# Minibinder mutations against the CID domain of SR-related and CTD-associated factor 4

The target was the CID domain of human SR-related and CTD-associated factor 4.

Target sequence: MDAVNAFNQELFSLMDMKPPISRAKMILITKAAIKAIKLYKHVVQIVEKFIKKCKPEYKVPGLYVIDSIVRQSRHQFGTDKDVFGPRFSKNITATFQYLYLCPSEDKSKIVRVLNLWQKNGVFKIEIIQPLLDMAAGTS

Starting binder sequence: MDEDEFPSDYSPEELAELLREFDEVLAVIAAEGVDEDDPDFWAAFMDVFAAAVGRGISADELLRRLREAEQ

Predicted structure:
Amino acid sequence: MDAVNAFNQELFSLMDMKPPISRAKMILITKAAIKAIKLYKHVVQIVEKFIKKCKPEYKVPGLYVIDSIVRQSRHQFGTDKDVFGPRFSKNITATFQYLYLCPSEDKSKIVRVLNLWQKNGVFKIEIIQPLLDMAAGTS
Amino acid sequence: MDEDEFPSDYSPEELAELLREFDEVLAVIAAEGVDEDDPDFWAAFMDVFAAAVGRGISADELLRRLREAEQ
Repeated sequence: MDAVNAFNQELFSLMDMKPPISRAKMILITKAAIKAIKLYKHVVQIVEKFIKKCKPEYKVPGLYVIDSIVRQSRHQFGTDKDVFGPRFSKNITATFQYLYLCPSEDKSKIVRVLNLWQKNGVFKIEIIQPLLDMAAGTS
Repeated sequence: MDEDEFPSDYSPEELAELLREFDEVLAVIAAEGVDEDDPDFWAAFMDVFAAAVGRGISADELLRRLREAEQ
């Protein structure tokens, strides 16, 4: 629990900073998440809570936290042993409903990350396509 | 003797190449004044960082290099 509490403090301290968030800060958040890997379900839950509750200007930073954790886990443990990607996918539709409450100018950044995830096989197309459709606007 | 069974599987040459790639990305960021919020530059940076750490390069060493490059 100490590692999870440290991760929570590191993540929520983003709200004391003005976006864009520095690369160094994102590394510190990612490092804290990996240090808490034994409790990865709590780590994911904390990220989902942050994204749900944060102001619009922190939605893209929250998405980049997901990307950074999953990317680090895939490189460090292997794509087949990454626990974070599969765990994030459990509630990812709801998470993206909150992410799209971002400022309108940030919507394209969310779409671009989804396209990168598709290209790199982070999630299957049946997970990615509905999230892309959600961004299409009027539908 | 038992601790010797856990070293990185990567050669010194492979680790040096990863470190050169990381430093090259940092040089591009420093030279171009890259928008920190741009998703393509974000992904490129994090991919090189994560690959280096995954191959056994210290995250703290990479963070130190990042902070020096930003100065």

None of these binders was made or assayed; all structures and binding effects were predicted.

## Candidate 1: A to S at position 43, A to K at position 51

This double mutant was expected to bind about as well as the starting design, which remained the incumbent. In binder helix 2, both alanines had only grazed the target. S43 added a hydrogen bond to target R71 and K51 rested against target H75, with no net benefit.

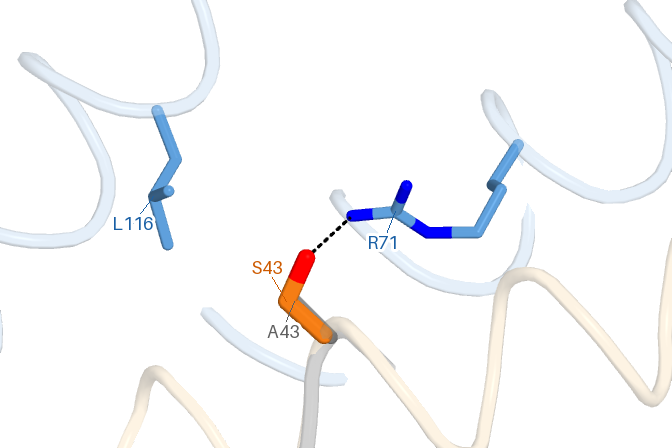
A to S at position 43 near target R71 and L116, with the old side chain gray, the new one orange and target residues blue. In every panel, a dashed line is a polar contact in that particular model; the discussion ignores those that don't recur across predictions.

## Candidate 2: A to Q at position 30, W to H at position 42

The computed call on this pair: better, and both were carried forward. Position 30, in helix 1, made no lasting target contact. In helix 2, W42 had lain against target R23, M26 and Y64; H42 kept Y64 and hydrogen-bonded to target D67. Binder E36 also gained a salt bridge to target R23. A smaller, polar ring may have suited this partly charged site, though neither mutation was tried alone.

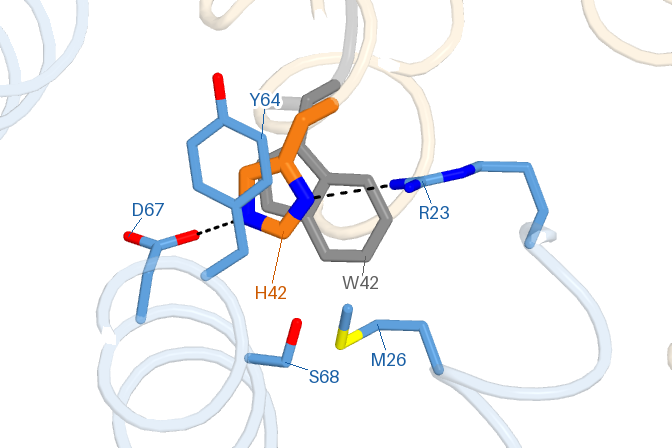
W to H at position 42, with target R23, M26, Y64, D67 and S68.

## Candidate 3: V to H at position 53, E to W at position 70

In the model, this variant looked like a far worse binder than the incumbent. V53 in helix 2 had leaned on target Q72, whereas H53 hydrogen-bonded to target K31. W70 in helix 3 found no stable partner. The binder shifted and lost its salt bridge to target R23, suggesting that the new bond came at the expense of overall fit.

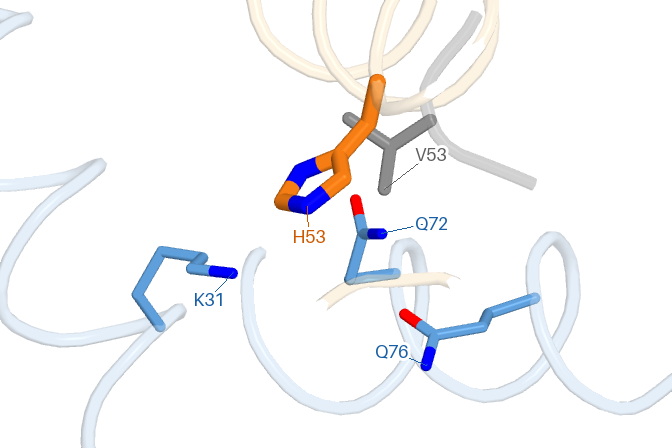
V to H at position 53, with target K31, Q72 and Q76.

## Candidate 4: P to G at position 39

Compared with the incumbent, glycine here was predicted to reduce affinity. P39, at the start of helix 2, had nestled against target Y64, K109 and R112; G39 offered only a backbone hydrogen bond to Y64. Proline probably supplied both packing surface and rigidity.

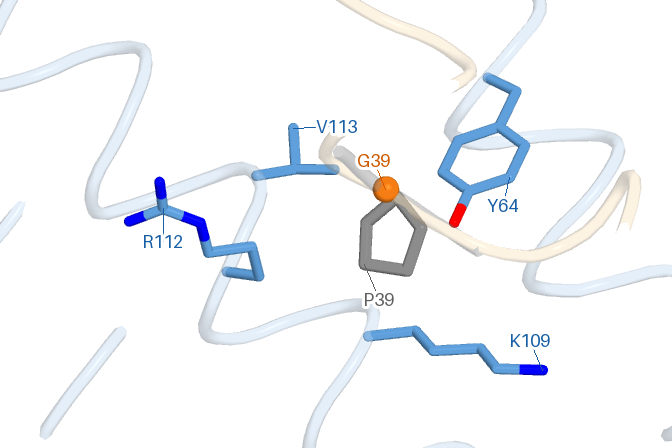
P to G at position 39, with target Y64, K109, R112 and V113.

## Candidate 5: E to R at position 70

The arginine mutant was expected to bind slightly more avidly than the incumbent, and replaced it. E70 in helix 3 had brushed target R23 and A24, while R70 made no persistent contact. The contacts did not explain the small gain.

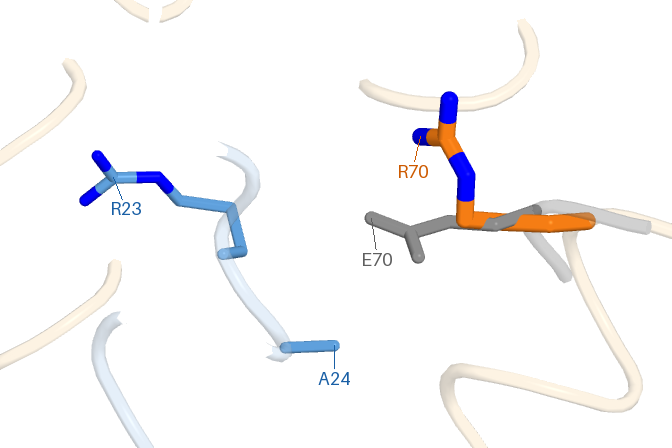
E to R at position 70, with target R23 and A24.

## Candidate 6: D to I at position 38

The computed call on isoleucine: worse. Either residue at this loop position only skimmed target Y64, but binder P39 lost its packing against Y64, as did binder F41 against target R23. The mutation may have unsettled the adjoining start of helix 2.

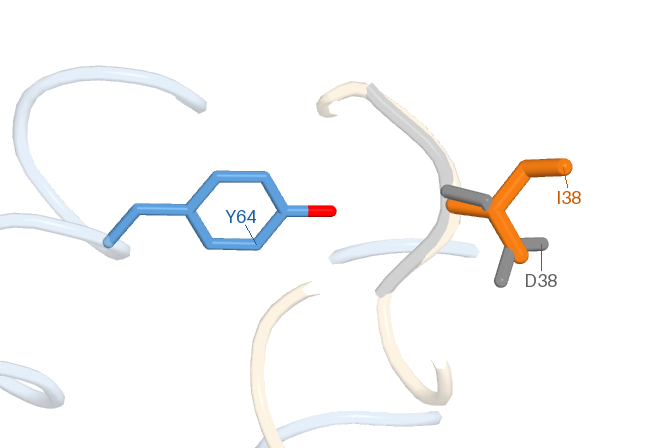
D to I at position 38, with target Y64.

## Candidate 7: A to E at position 31, A to S at position 43

As modelled, this variant looked neither better nor worse than the incumbent, which stayed. Binder position 31, in helix 1, did not engage the target. The S43 hydroxyl again hydrogen-bonded to target R71 without evident advantage.

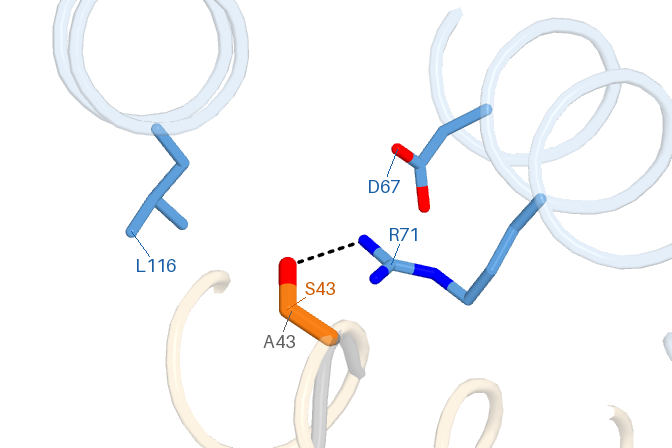
A to S at position 43, with target D67, R71 and L116.

## Candidate 8: F to Y at position 6, E to D at position 36

These two loop mutations were predicted to lower affinity relative to the incumbent. Y6 gave up the contact F6 had made with target Q76. The shorter D36 kept the salt bridge to target R23, but binder H42 lost a hydrogen bond to that arginine, and binder M46 came away from target M26. Either mutation could have been responsible.

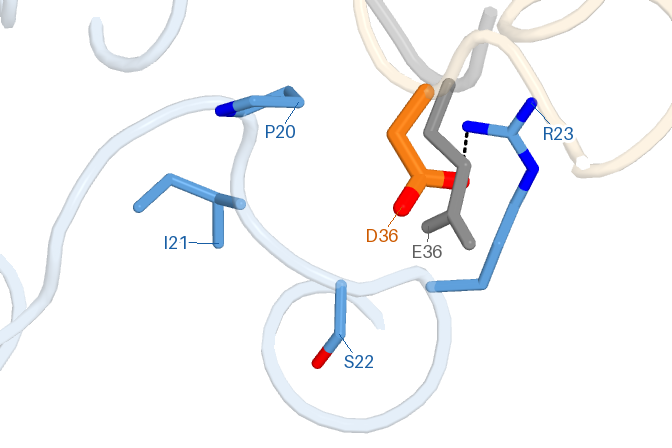
E to D at position 36, with target P20, I21, S22 and R23.

## Candidate 9: D to L at position 40

The leucine mutant was expected to bind much as the incumbent did, and was not kept. This helix 2 position exchanged a salt bridge with target R112 for hydrophobic contact with target L116, apparently an even trade.

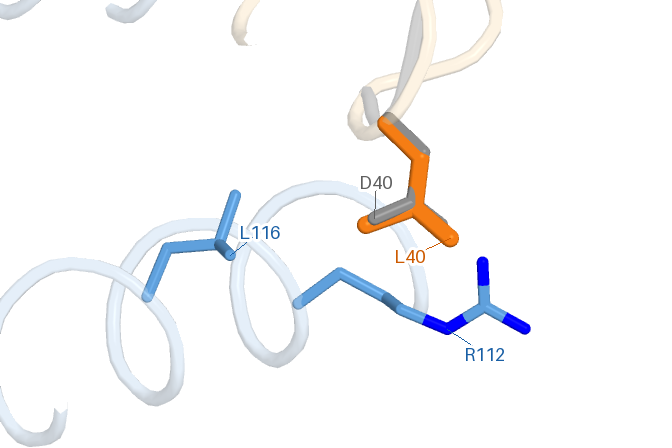
D to L at position 40, with target R112 and L116.

## Candidate 10: F to L at position 6, D to E at position 47

The computed call on this pair: no real difference, so the incumbent stood. In helix 2, the longer E47 retained the salt bridge to target R71 and the hydrogen bond to target H75. L6 lost touch with target Q76, hinting that this loop contact was dispensable.

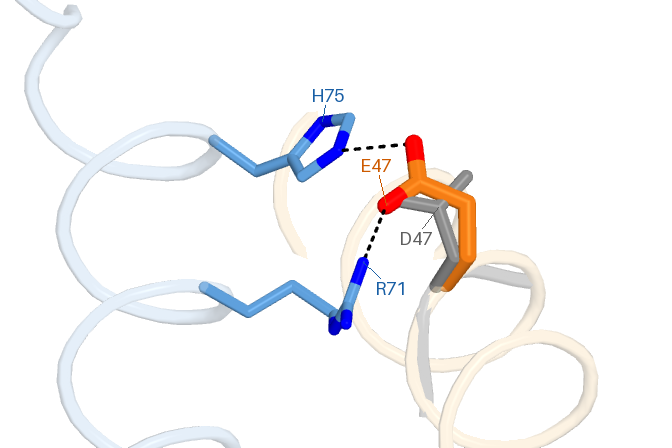
D to E at position 47, with target R71 and H75.

## Candidate 11: A to F at position 43, R to L at 55, D to E at 60, R to E at 67

This variant looked like a much weaker binder than the incumbent in the prediction. F43 pressed against target D67, R71, L116, W117 and N120, while binder L55 and E67 had no steady partners. Two salt bridges disappeared, from position 60 in helix 3 to target K31 and from binder D37 to target K109. The bulky ring may have disturbed the binder's seating, but its effect was not isolated.

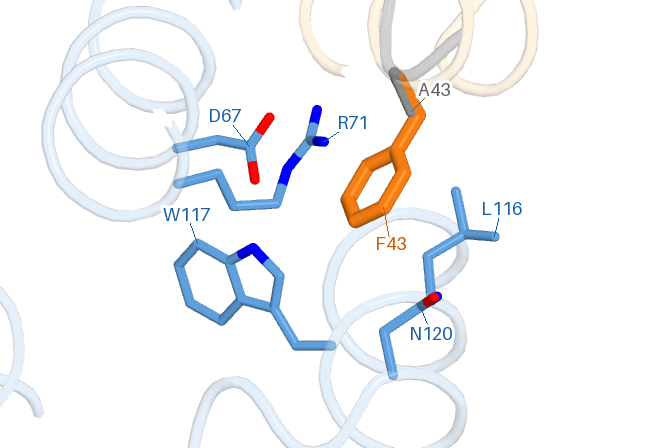
A to F at position 43, with target D67, R71, L116, W117 and N120.

## Candidate 12: A to S at position 43, A to L at 44, A to K at 51, R to E at 67

Together these mutations were predicted to enhance affinity over the incumbent, and all four were carried forward. S43 hydrogen-bonded to target R71 and K51 lay against target H75, as in candidate 1, where that pair had made no difference. L44 in helix 2 stayed off the target, and E67 in helix 3 merely grazed target A24. The contacts left the source of the gain unclear.

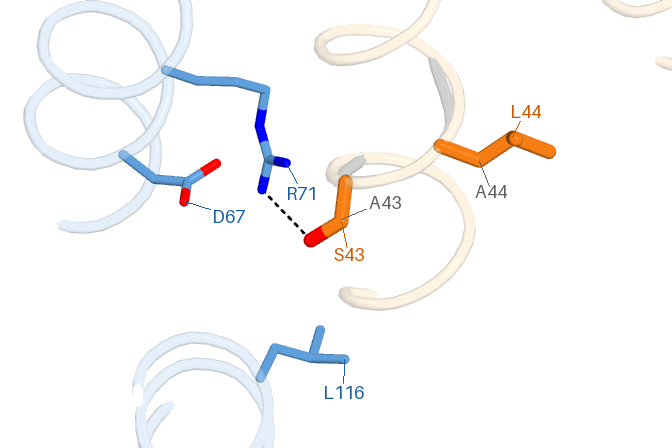
A to S at position 43 and A to L at position 44, with target D67, R71 and L116.

## Candidate 13: D to N at position 9, V to A at 28, S to A at 43, R to E at 70

This mutant was expected to bind about as avidly as the incumbent, which was retained. Binder positions 9, 28 and 70 had no lasting target contacts before or after. A43 gave up the hydrogen bond to target R71, again suggesting that this bond contributed little.

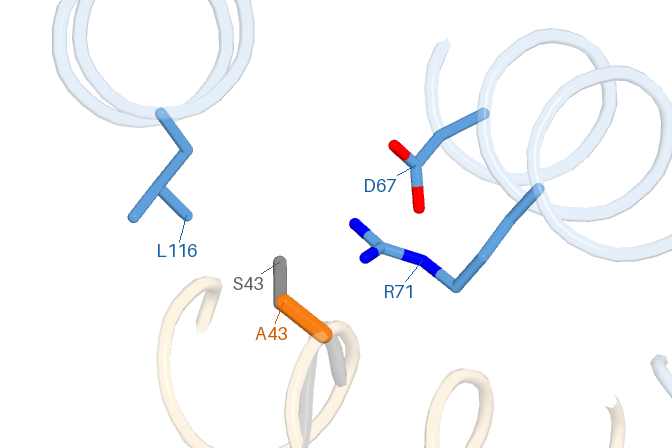
S to A at position 43, with target D67, R71 and L116.

## Candidate 14: P to E at position 39, D to Q at position 47

The computed call on this pair: far worse. The binder could not be placed reliably, so its new contacts were unknown. The mutations removed the ring that had fitted against target Y64, K109 and R112 and the charge that had paired with target R71. Either loss, or both, could have undermined helix 2 as an anchor.

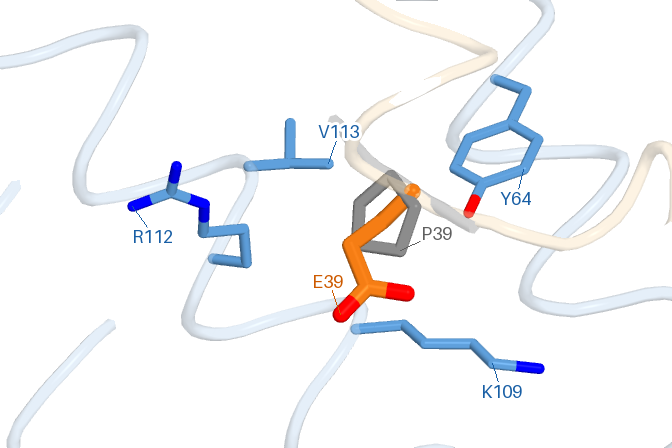
P to E at position 39, with target Y64, K109, R112 and V113.

## Candidate 15: L to I at position 19, E to D at 36, H to R at 42, S to A at 43

The modelled variant looked no stronger or weaker than the incumbent and was set aside. R42 kept contact with target Y64 and formed a salt bridge with target D67, perhaps offset by repulsion from nearby target R71. D36 preserved the salt bridge to target R23, A43 lacked serine's hydrogen bond, and I19 lay outside the interface.

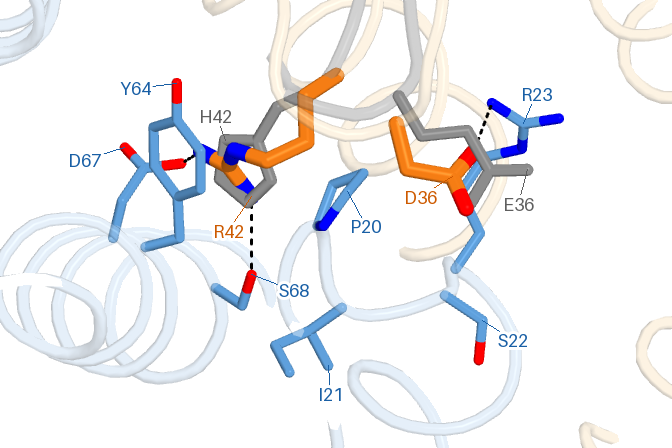
H to R at position 42 and E to D at position 36, with target S22, R23, Y64, D67 and S68.

## Candidate 16: L to D at position 26, E to D at 36, F to Q at 41, S to G at 43

Compared with the incumbent, this combination was predicted to preserve affinity, and it was not adopted. Q41 lost the phenylalanine's packing against target R23, and G43 lost the hydrogen bond to target R71. D26 in helix 1 joined D36 in pairing with target R23, which may have compensated.

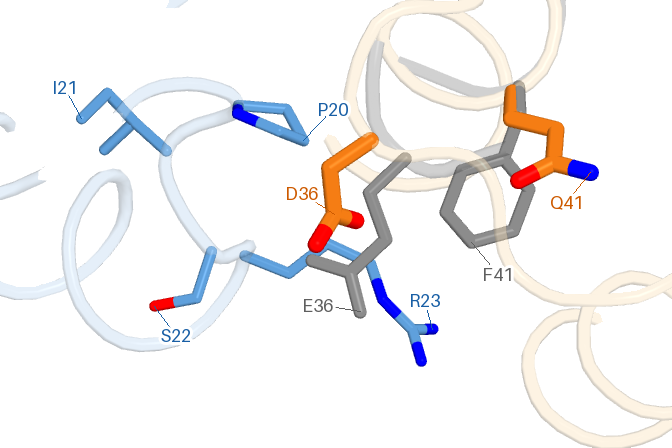
E to D at position 36 and F to Q at position 41, with target P20, I21, S22 and R23.

## The resulting design

Candidate 12 was the best overall, with a confidently modelled interface and far better predicted binding than the start. Its new residues were Q30, H42, S43, L44, K51, E67 and R70.

Final sequence: MDEDEFPSDYSPEELAELLREFDEVLAVIQAEGVDEDDPDFHSLFMDVFAKAVGRGISADELLRRLEEARQ

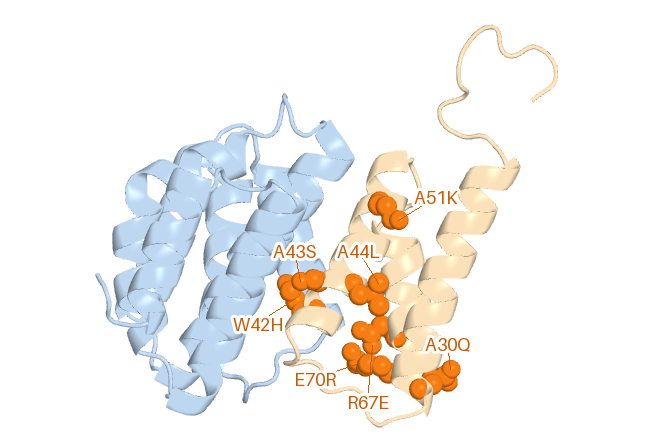
The final complex, with the target pale blue, the binder pale orange and side chains that differ from the start as orange spheres.

## What the predictions favored

The predictions favored acidic binder residues facing the target's basic ones: E36 with R23, D37 with K109, D47 with R71 and D60 with K31. Either acid appeared acceptable at position 47, and leucine could replace the acid at 40. Hydrophobic binder residues F45, M46, F49, L63 and L66 covered the target helix spanning R23 to L28, although none was varied.

In helix 2, the models preferred proline at position 39. At 42, histidine or arginine could both lie against target Y64 and bond to target D67, though neither was introduced alone. Position 43 accommodated small residues: alanine, serine or glycine.

The clearest things to avoid were glycine at 39 and isoleucine at 38, each predicted to weaken binding alone. The largest predicted losses came from combinations that included phenylalanine at 43, histidine at 53, or glutamate at 39 with glutamine at 47. Added contacts did not reliably help, particularly when existing salt bridges were lost.